# Fitting an antibody to a bacterial carrier domain

A surface that mixes hydrocarbon with charge poses a chemical problem: a binder must cover the nonpolar side chains without stranding the charged ones away from water. The target here, a carrier domain-containing protein from Amycolatopsis, offered such a site on its helices and loops. The binder was an antibody Fv with a heavy chain (HC) and a light chain (LC), each numbered sequentially. All structures and binding outcomes were computed, not measured.

Target sequence: MRDFEIHALIKQLLLADNASVAELEVDGATSLATGGLELTSLELIRLLVGLEESLDIELDDEMIMNSHFGTVDDVVELVGRGLANSGRELSTTSSS

Starting design: VH: QVQLQQSGTELMRPGASVKISCKAFGYTFTDFLMNWMKQRPGQGLDWIGYIVTQYGKTTNNRKFKGKATLTVDRSSSTAYMELSSLTSEDSAVYYCARNREGDTGLAYWGQGTLVTVSA VL: DIVLTQSPTYLAVSLGQRATISCRASESLGGGFDSFMHWYQQKPGQPPKLLIYRASNLNSGIPARFSGSGSRTDFTLTINPVETDDVATYYCQQDGILSSTFGSGTKLEIK

Here is the predicted structure of the unmutated complex.
């Protein structure tokens, strides 16, 4: 699974809760907070659980507690740990 | 209107288990978290945990792990909390509560369920 | 876990005056997704009622004489002017992704 696919999934999940996300460019550097997506704790919780369900991975409390939530890339990194924990890997190769 | 209706008073013996219900009305059940709180007579509030109703994923206060189990039945828009291995320390009023739309903060509360554990 | 210390435990205020209730967090709150502070009113035999969310936002249907302020570790609920309907116990609450705690409560009385 490639990073841009995870970015697209993140945007898709957030759109379900907030239509204003459609107007935002979502890439790895996008802030989760002020000046970016402006997520509430509720929206972050729903995003993380939505990613678990969509990707069939587990993000346990220890992984979440050891994570930083500043940008979209921080969420991608957490997803990468969840994928690795299930025996899967993030692809670093992009194709076009 | 948004309403949370809890099951009635439970008179229980030590060592038993009890399951409390919280039925949601007036909103899309799966769009919100459901939180549970404990309040002993004349005392403050303890947060037990929440459940992400859409997915059934729970987060519990460490204090209540092994004590409280949170579940949902999405088809009936009902949240449940089961308390196991009851002791007199579990005698309390228990509340369910829903967050504000698009935010945290517990805007809607059930009426409370009294659980009394006696020998 | 974050401990919330409310002061005073009991507060007696003359009708029409200002009541100030303090909540101090053992760790800094706010900034991104750390935690948010909320305030509740509870009368005997009733569930808590949300007054203020995210430190300073007035919940729908709550009178404008209630206000919240503060950041990081020090938060304040202000009632001005105090009315007879305000006799209750007040709780602060912090919440975050993995945990939530409530303060010990402040009982407001009219003197």
């Amino acid at each position: 699974m490639r990073d841009f696919e995870i970015h697209a999934l993140i945007k898709q999940l957030l759109l379900a809760d907030n239509a204003s996300v459609a107007e935002l460019e979502v890439d790895g550097a996008t802030s989760l907070a002020t000046g970016g997506l402006e997520l509430t704790s509720l929206e972050l919780i729903r995003l993380l659980v939505g990613l678990e369900e969509s990707l069939d991975i587990e993000l346990d409390d220890e992984m979440i507690m050891n994570s930083h939530f500043g940008t979209v890339d921080d969420v991608v990194e957490l997803v990468g740990r969840g994928l690795a924990n299930s025996g899967r890997e993030l692809s670093t190769t992009s194709s076009s | 209107q948004v309403q949370l209706q809890q099951s009635g008073t439970e008179l229980m013996r030590p060592g038993a288990s009890v399951k409390i219900s919280c039925k949601a009305f007036g909103y899309t059940f799966t769009d919100f978290l459901m939180n549970w709180m404990k309040q002993r007579p004349g005392q403050g509030l303890d947060w037990i945990g929440y459940i992400v109703t859409q997915y059934g994923k729970t987060t519990n206060n460490r204090k209540f792990k092994g004590k409280a189990t949170l579940t949902v039945d999405r088809s009936s828009s009902t949240a449940y909390m089961e308390l196991s291995s009851l002791t007199s320390e579990d005698s309390a009023v228990y509340y369910c509560a829903r967050n504000r739309e698009g935010d945290t903060g517990l805007a809607y509360w059930g009426q409370g369920t009294l659980v009394t554990v006696s020998a | 876990d974050i401990v919330l210390t409310q002061s005073p435990t009991y507060l007696a205020v003359s009708l029409g005056q200002r009541a100030t209730i303090s909540c101090r967090a053992s760790e800094s709150l706010g900034g991104g997704f750390d935690s948010f502070m909320h305030w509740y009113q509870q009368k005997p035999g009733q569930p808590p009622k949300l007054l203020i969310y995210r430190a300073s936002n007035l919940n729908s249907g709550i009178p404008a004489r209630f206000s919240g302020s503060g950041s990081r570790t020090d938060f304040t609920l202000t009632i001005n002017p105090v009315e007879t309907d305000d006799v209750a116990t007040y709780y602060c609450q912090q919440d975050g992704i993995l945990s939530s705690t409530f303060g010990s409560g402040t009982k407001l009385e009219i003197k």

At the start, HC L33, Y50, N99 and T104 lay against target L42, I45 or both, while HC V52, Y55 and K57 gathered around target V49. LC F33, I97 and L98 covered a neighboring, largely nonpolar patch. Each design was made from, and compared with, the best so far, called the template.

## 1. HC Y50L and T104F

In a word, the prediction for HC Y50L with T104F was "worse." In the template, HC Y50 rested on target I45, and HC T104 on target S41 and L42. The variant could not be placed reliably, so its contacts were unknown. Either the lost ring at position 50 or the added bulk at 104 may have spoiled the fit. The template was kept.

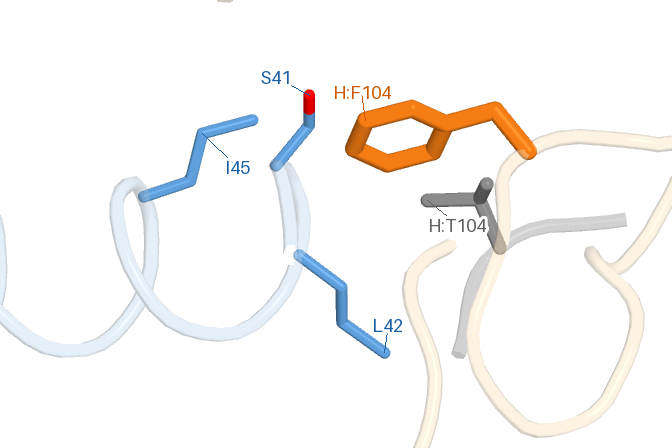
HC T104F near target S41, L42 and I45, with the old side chain gray, the new one orange and target residues blue. Here and below, any dashes link polar atoms that lie close in one sampled model; the text counts only contacts that most of the models share.

## 2. HC D103E and LC F33Y

HC D103E with LC F33Y was likely on par with the template. HC residue 103 only grazed target T40 and L42 in either form. LC F33 had nestled among target L32, A33, L39, T40, L44 and F69, whereas tyrosine kept only L39, T40 and L44. Its hydroxyl may have shifted the ring, though at no evident overall cost. Neither edit was retained.

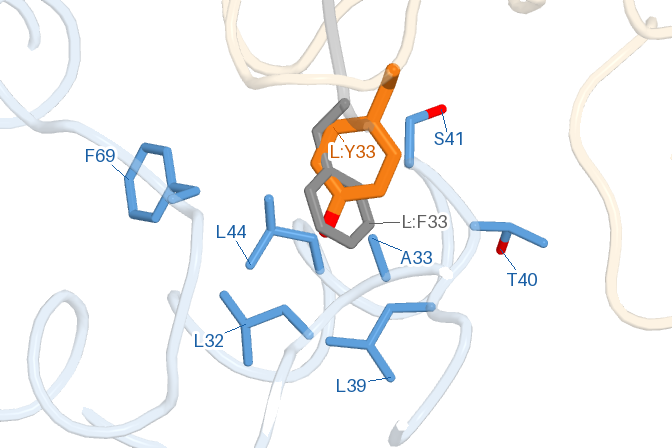
LC F33Y among target L32, A33, L39, T40, S41, L44 and F69.

## 3. LC G32D

For the LC G32D variant, binding was expected to be stronger than the template's. Glycine had merely brushed target A33, while aspartate settled against it, although LC I97 lost contact with target F69. Alanine offers no charge to pair with, so the gain plausibly came from added contact surface or a less flexible CDR-L1. This design became the template.

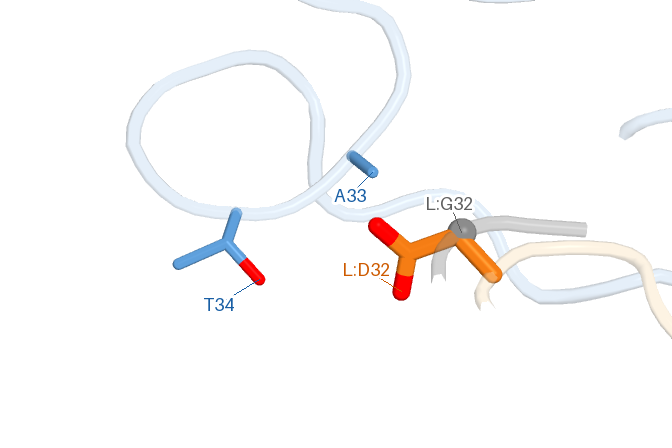
LC G32D beside target A33 and T34.

## 4. HC G102S

According to the model, HC G102S likely had no effect on binding. A glancing contact with target T40 became a backbone hydrogen bond. Such a bond often just replaces one to water, which may explain why it brought nothing. The edit was dropped.

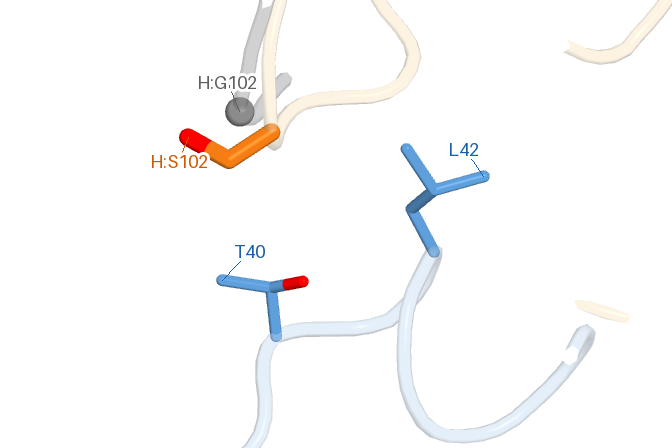
HC G102S beside target T40 and L42.

## 5. HC Y50E and Q54Y

The predicted verdict on HC Y50E with Q54Y was "far worse." HC Y50 had covered target I45, and HC Q54 had skimmed target R46, but the variant yielded no trustworthy binding geometry. A carboxylate is a poor partner for isoleucine, making Y50E a reasonable suspect, although Q54Y could have contributed. Both were discarded.

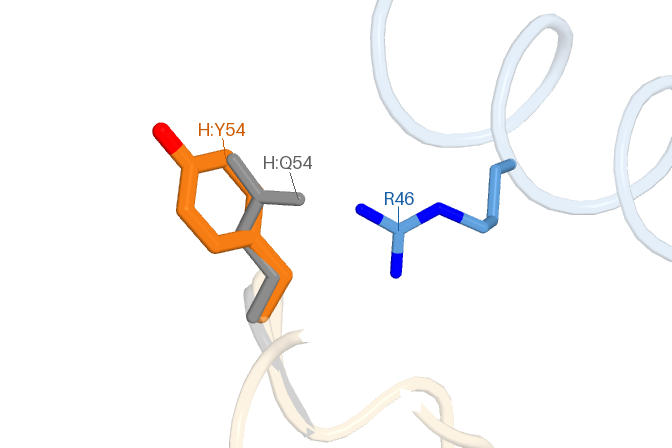
HC Q54Y near target R46, with the variant laid onto the template's pose.

## 6. HC Q54K and T104I

HC Q54K with T104I likely made a better binder than the template. HC T104, by then only lightly touching target L42, gave way to an isoleucine that pressed against target S41. Exchanging a hydroxyl for hydrocarbon plausibly suited this spot beside a leucine. HC K54, unlike the glutamine, put a positive charge near target R46, which would ordinarily be unfavorable. The two effects were not separated, and both edits entered the template.

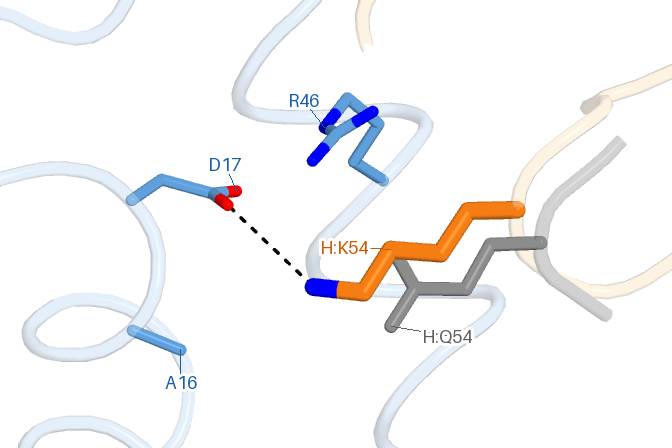
HC Q54K near target A16, D17 and R46.

## 7. HC Y50I

Binding of the HC Y50I variant was expected to be far weaker than the template's. Tyrosine had reached target I45, but isoleucine made no lasting contact with the target. New hydrogen bonds, from HC K57 to the target L59 backbone and from HC T59 to target D61, did not compensate. This lone edit suggested that hydrophobicity was not enough, and that position 50 needed the reach or flat shape of the ring. Tyrosine stayed.

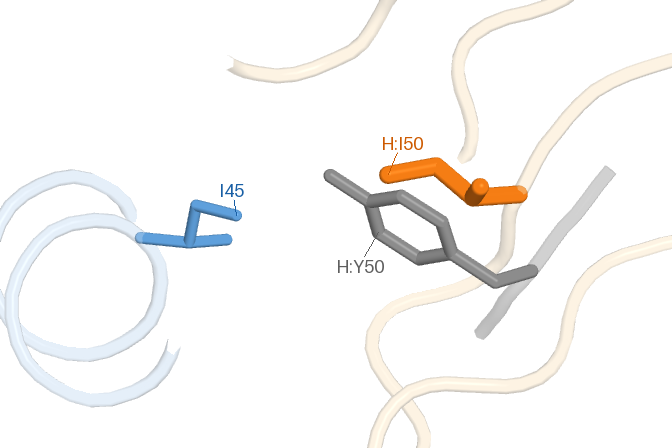
HC Y50I and target I45.

## 8. HC G102K and LC D95M

The model indicated that HC G102K with LC D95M likely enhanced binding. HC K102 skirted target T40 and L42, where glycine had skirted only T40, and LC residue 95 had no stable target contact before or after. These contacts did not explain the gain. Both edits made the binder more positive, which might suit an acidic target. Both were carried forward.

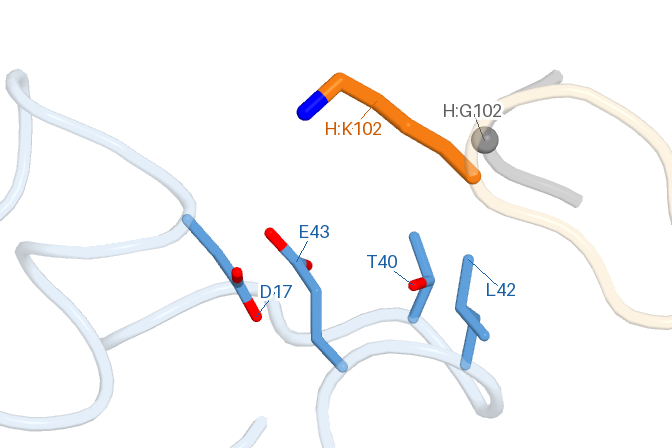
HC G102K near target D17, T40, L42 and E43.

## 9. HC D31N

The prediction for HC D31N came down to "neutral." Aspartate had lightly touched target L42 and R46, while asparagine gave a backbone hydrogen bond with R46. That bond may have been offset by the loss of a negative charge near arginine. The template stood.

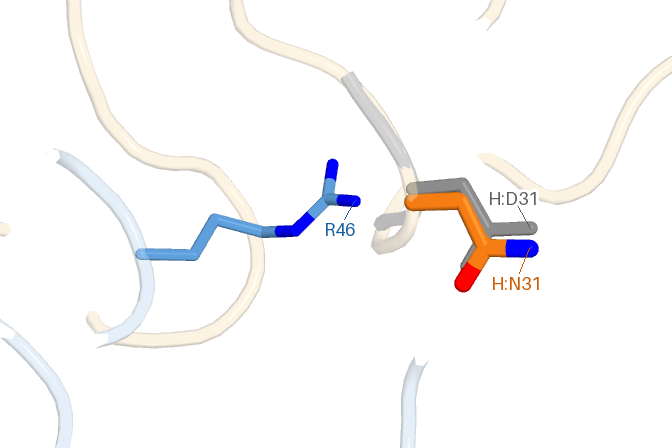
HC D31N beside target R46.

## 10. HC D103E

HC D103E on its own was likely a match for the template. Both acids only grazed target L42, so the extra methylene preserved the charge and apparently found nothing new to grip. Aspartate remained.

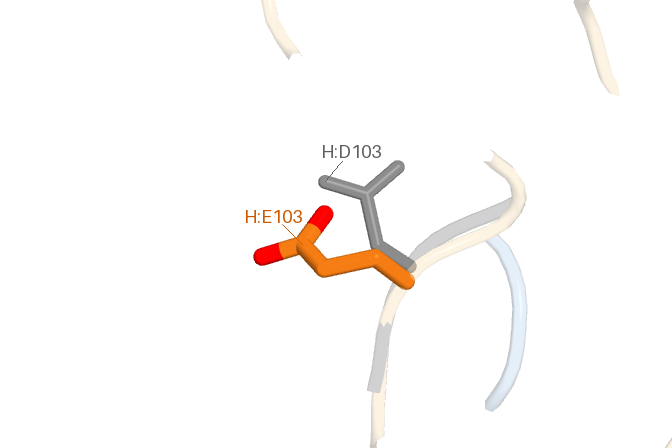
HC D103E, with no target residue close enough to be drawn.

## 11. LC G30E and D34G

With LC G30E and D34G, binding was expected to be stronger than the template's. LC residue 30 stayed clear of the target, while residue 34 went from no regular contact to a faint one with target S41. So small a difference hardly accounted for the result. Relocating a charge and a glycine may have helped CDR-L1 present LC F33. The pair joined the template.

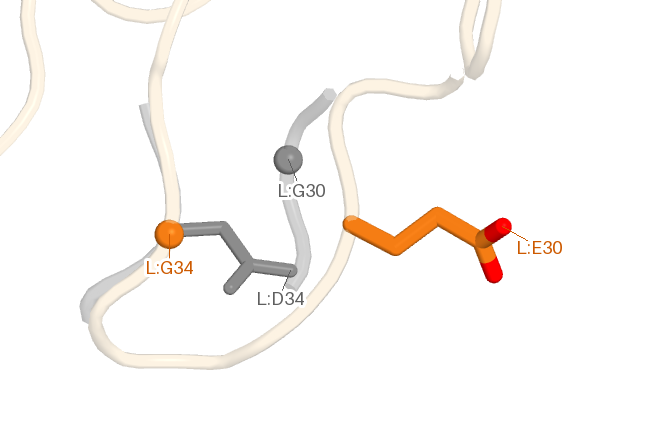
LC D34G and G30E, with no target residue close enough to be drawn.

## 12. HC D31N and D103E

By the model's account, HC D31N with D103E likely left binding unchanged. HC residue 31 remained at the fringe of target L42 and R46, and HC residue 103 at the fringe of L42. The hydrogen bond from design 9 did not recur, suggesting that it was marginal. Neither edit was kept.

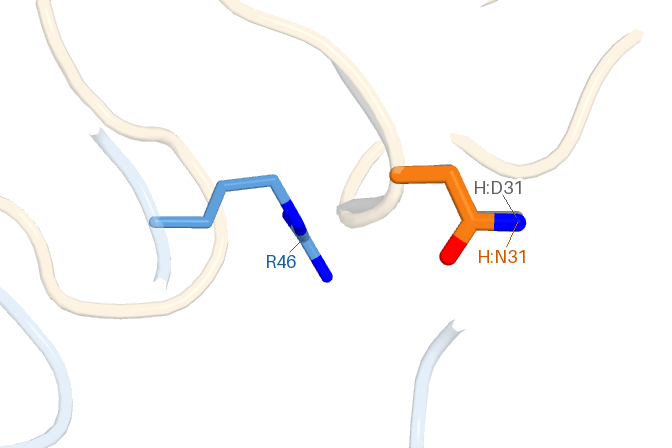
HC D31N near target R46.

## 13. HC F32E and Y50G

For HC F32E with Y50G, the one-word prediction was "worse." HC F32 had brushed target R46, but glutamate brushed target L42 instead and formed no salt bridge. Glycine at HC 50 gave up the contact with target I45. The decline agreed with earlier losses of the tyrosine, although F32E may have shared the blame. The template was unchanged.

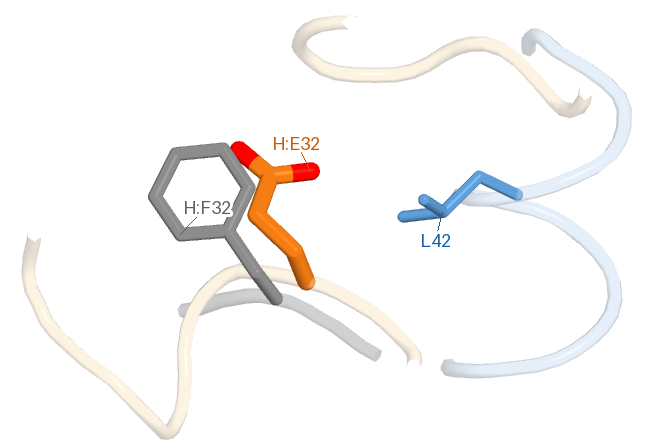
HC F32E near target L42.

## 14. HC D103E and LC N59Q

HC D103E with LC N59Q likely bound about as well as the template. HC residue 103 again just skimmed target L42, and LC residue 59, in CDR-L2, lay outside the interface in both forms. Lengthening these peripheral side chains seemed to matter little, and both edits were set aside.

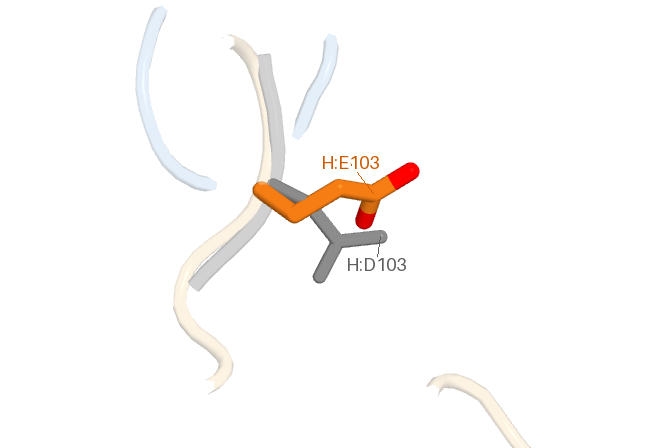
HC D103E, shown without target residues because none lay close enough.

## 15. HC K102M and I104N

For HC K102M with I104N, the model expected far weaker binding than the template's. Methionine kept the lysine's light contacts with target T40 and L42 but lacked its charge. HC I104 had sat snugly against target S41 and L42, whereas asparagine held on to neither. A polar amide probably suited that surface poorly, though the lost charge may also have mattered. Neither edit was adopted.

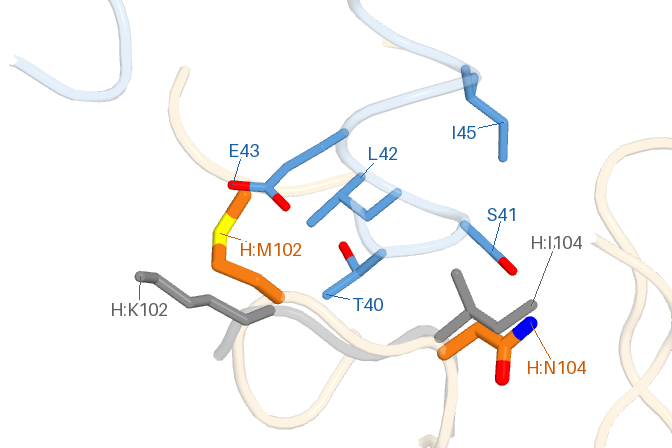
HC K102M and I104N near target T40, S41, L42, E43 and I45.

## 16. HC K57R and LC F33S

The model suggested that HC K57R with LC F33S greatly diminished binding. Arginine preserved the lysine's contact with target V49 and salt bridge to target E52, and added a hydrogen bond to the target L59 backbone. Serine, however, lost the whole pocket that LC F33 had filled. LC D32 also parted from target A33, while LC I97 picked up target L44 and F69. The missing ring was the likelier cause, although it was not tested alone. The template was retained.

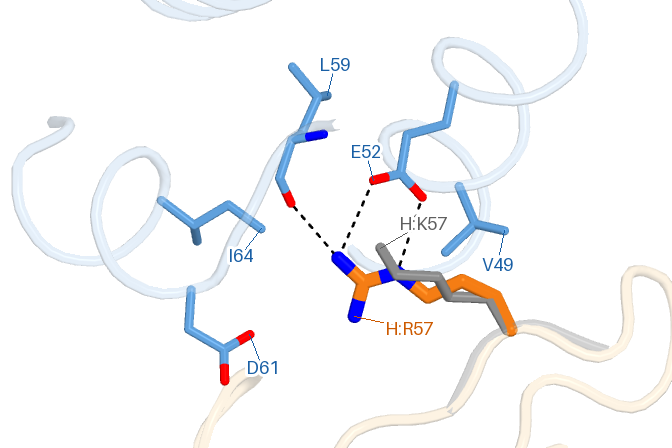
HC K57R near target V49, E52, L59, D61 and I64.

## What the target wants

Design 11 was the best overall, with a confidently modelled interface and predicted binding far better than the start's. It carried HC Q54K, G102K and T104I, together with LC G30E, G32D, D34G and D95M.

Final design: VH: QVQLQQSGTELMRPGASVKISCKAFGYTFTDFLMNWMKQRPGQGLDWIGYIVTKYGKTTNNRKFKGKATLTVDRSSSTAYMELSSLTSEDSAVYYCARNREKDIGLAYWGQGTLVTVSA VL: DIVLTQSPTYLAVSLGQRATISCRASESLEGDFGSFMHWYQQKPGQPPKLLIYRASNLNSGIPARFSGSGSRTDFTLTINPVETDDVATYYCQQMGILSSTFGSGTKLEIK

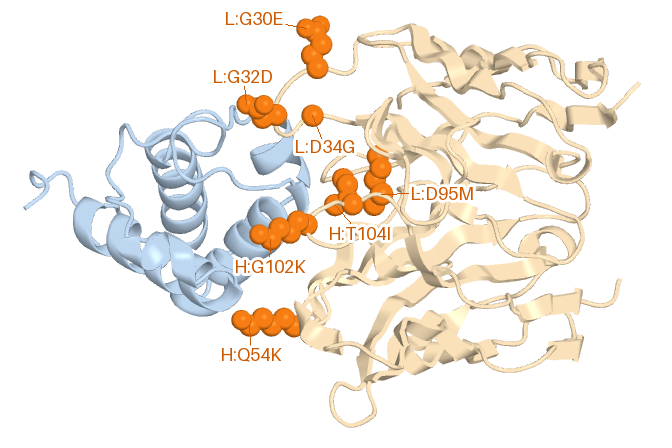
The final complex, with the target pale blue, the binder pale orange and side chains that differ from the start as orange spheres.

The predictions favored aromatic rings at two positions: tyrosine at HC 50, against target I45, and phenylalanine at LC 33, in the pocket bounded by target L32, L39, L44 and F69. Every design that replaced HC Y50 fared worse, while LC 33 appeared to tolerate tyrosine. They also favored aspartate over glycine at LC 32, beside target A33, and, on evidence from paired edits only, isoleucine at HC 104, against target S41 and L42.

A positive side chain at HC 57 paired with target E52. Further cover came from HC L33 on target L42 and I45, HC Y55 on target V49, G50 and E53, LC I97 on target I45, and LC L98 on target D61, I64 and M65, though none of these was varied.

Conservative edits at the rim, and the hydrogen bonds that some of them added, brought no predicted gain. Above all, the predictions favored keeping the nonpolar surface covered, and argued against shrinking its aromatic partners or putting small polar or charged side chains at HC 50, HC 104 or LC 33.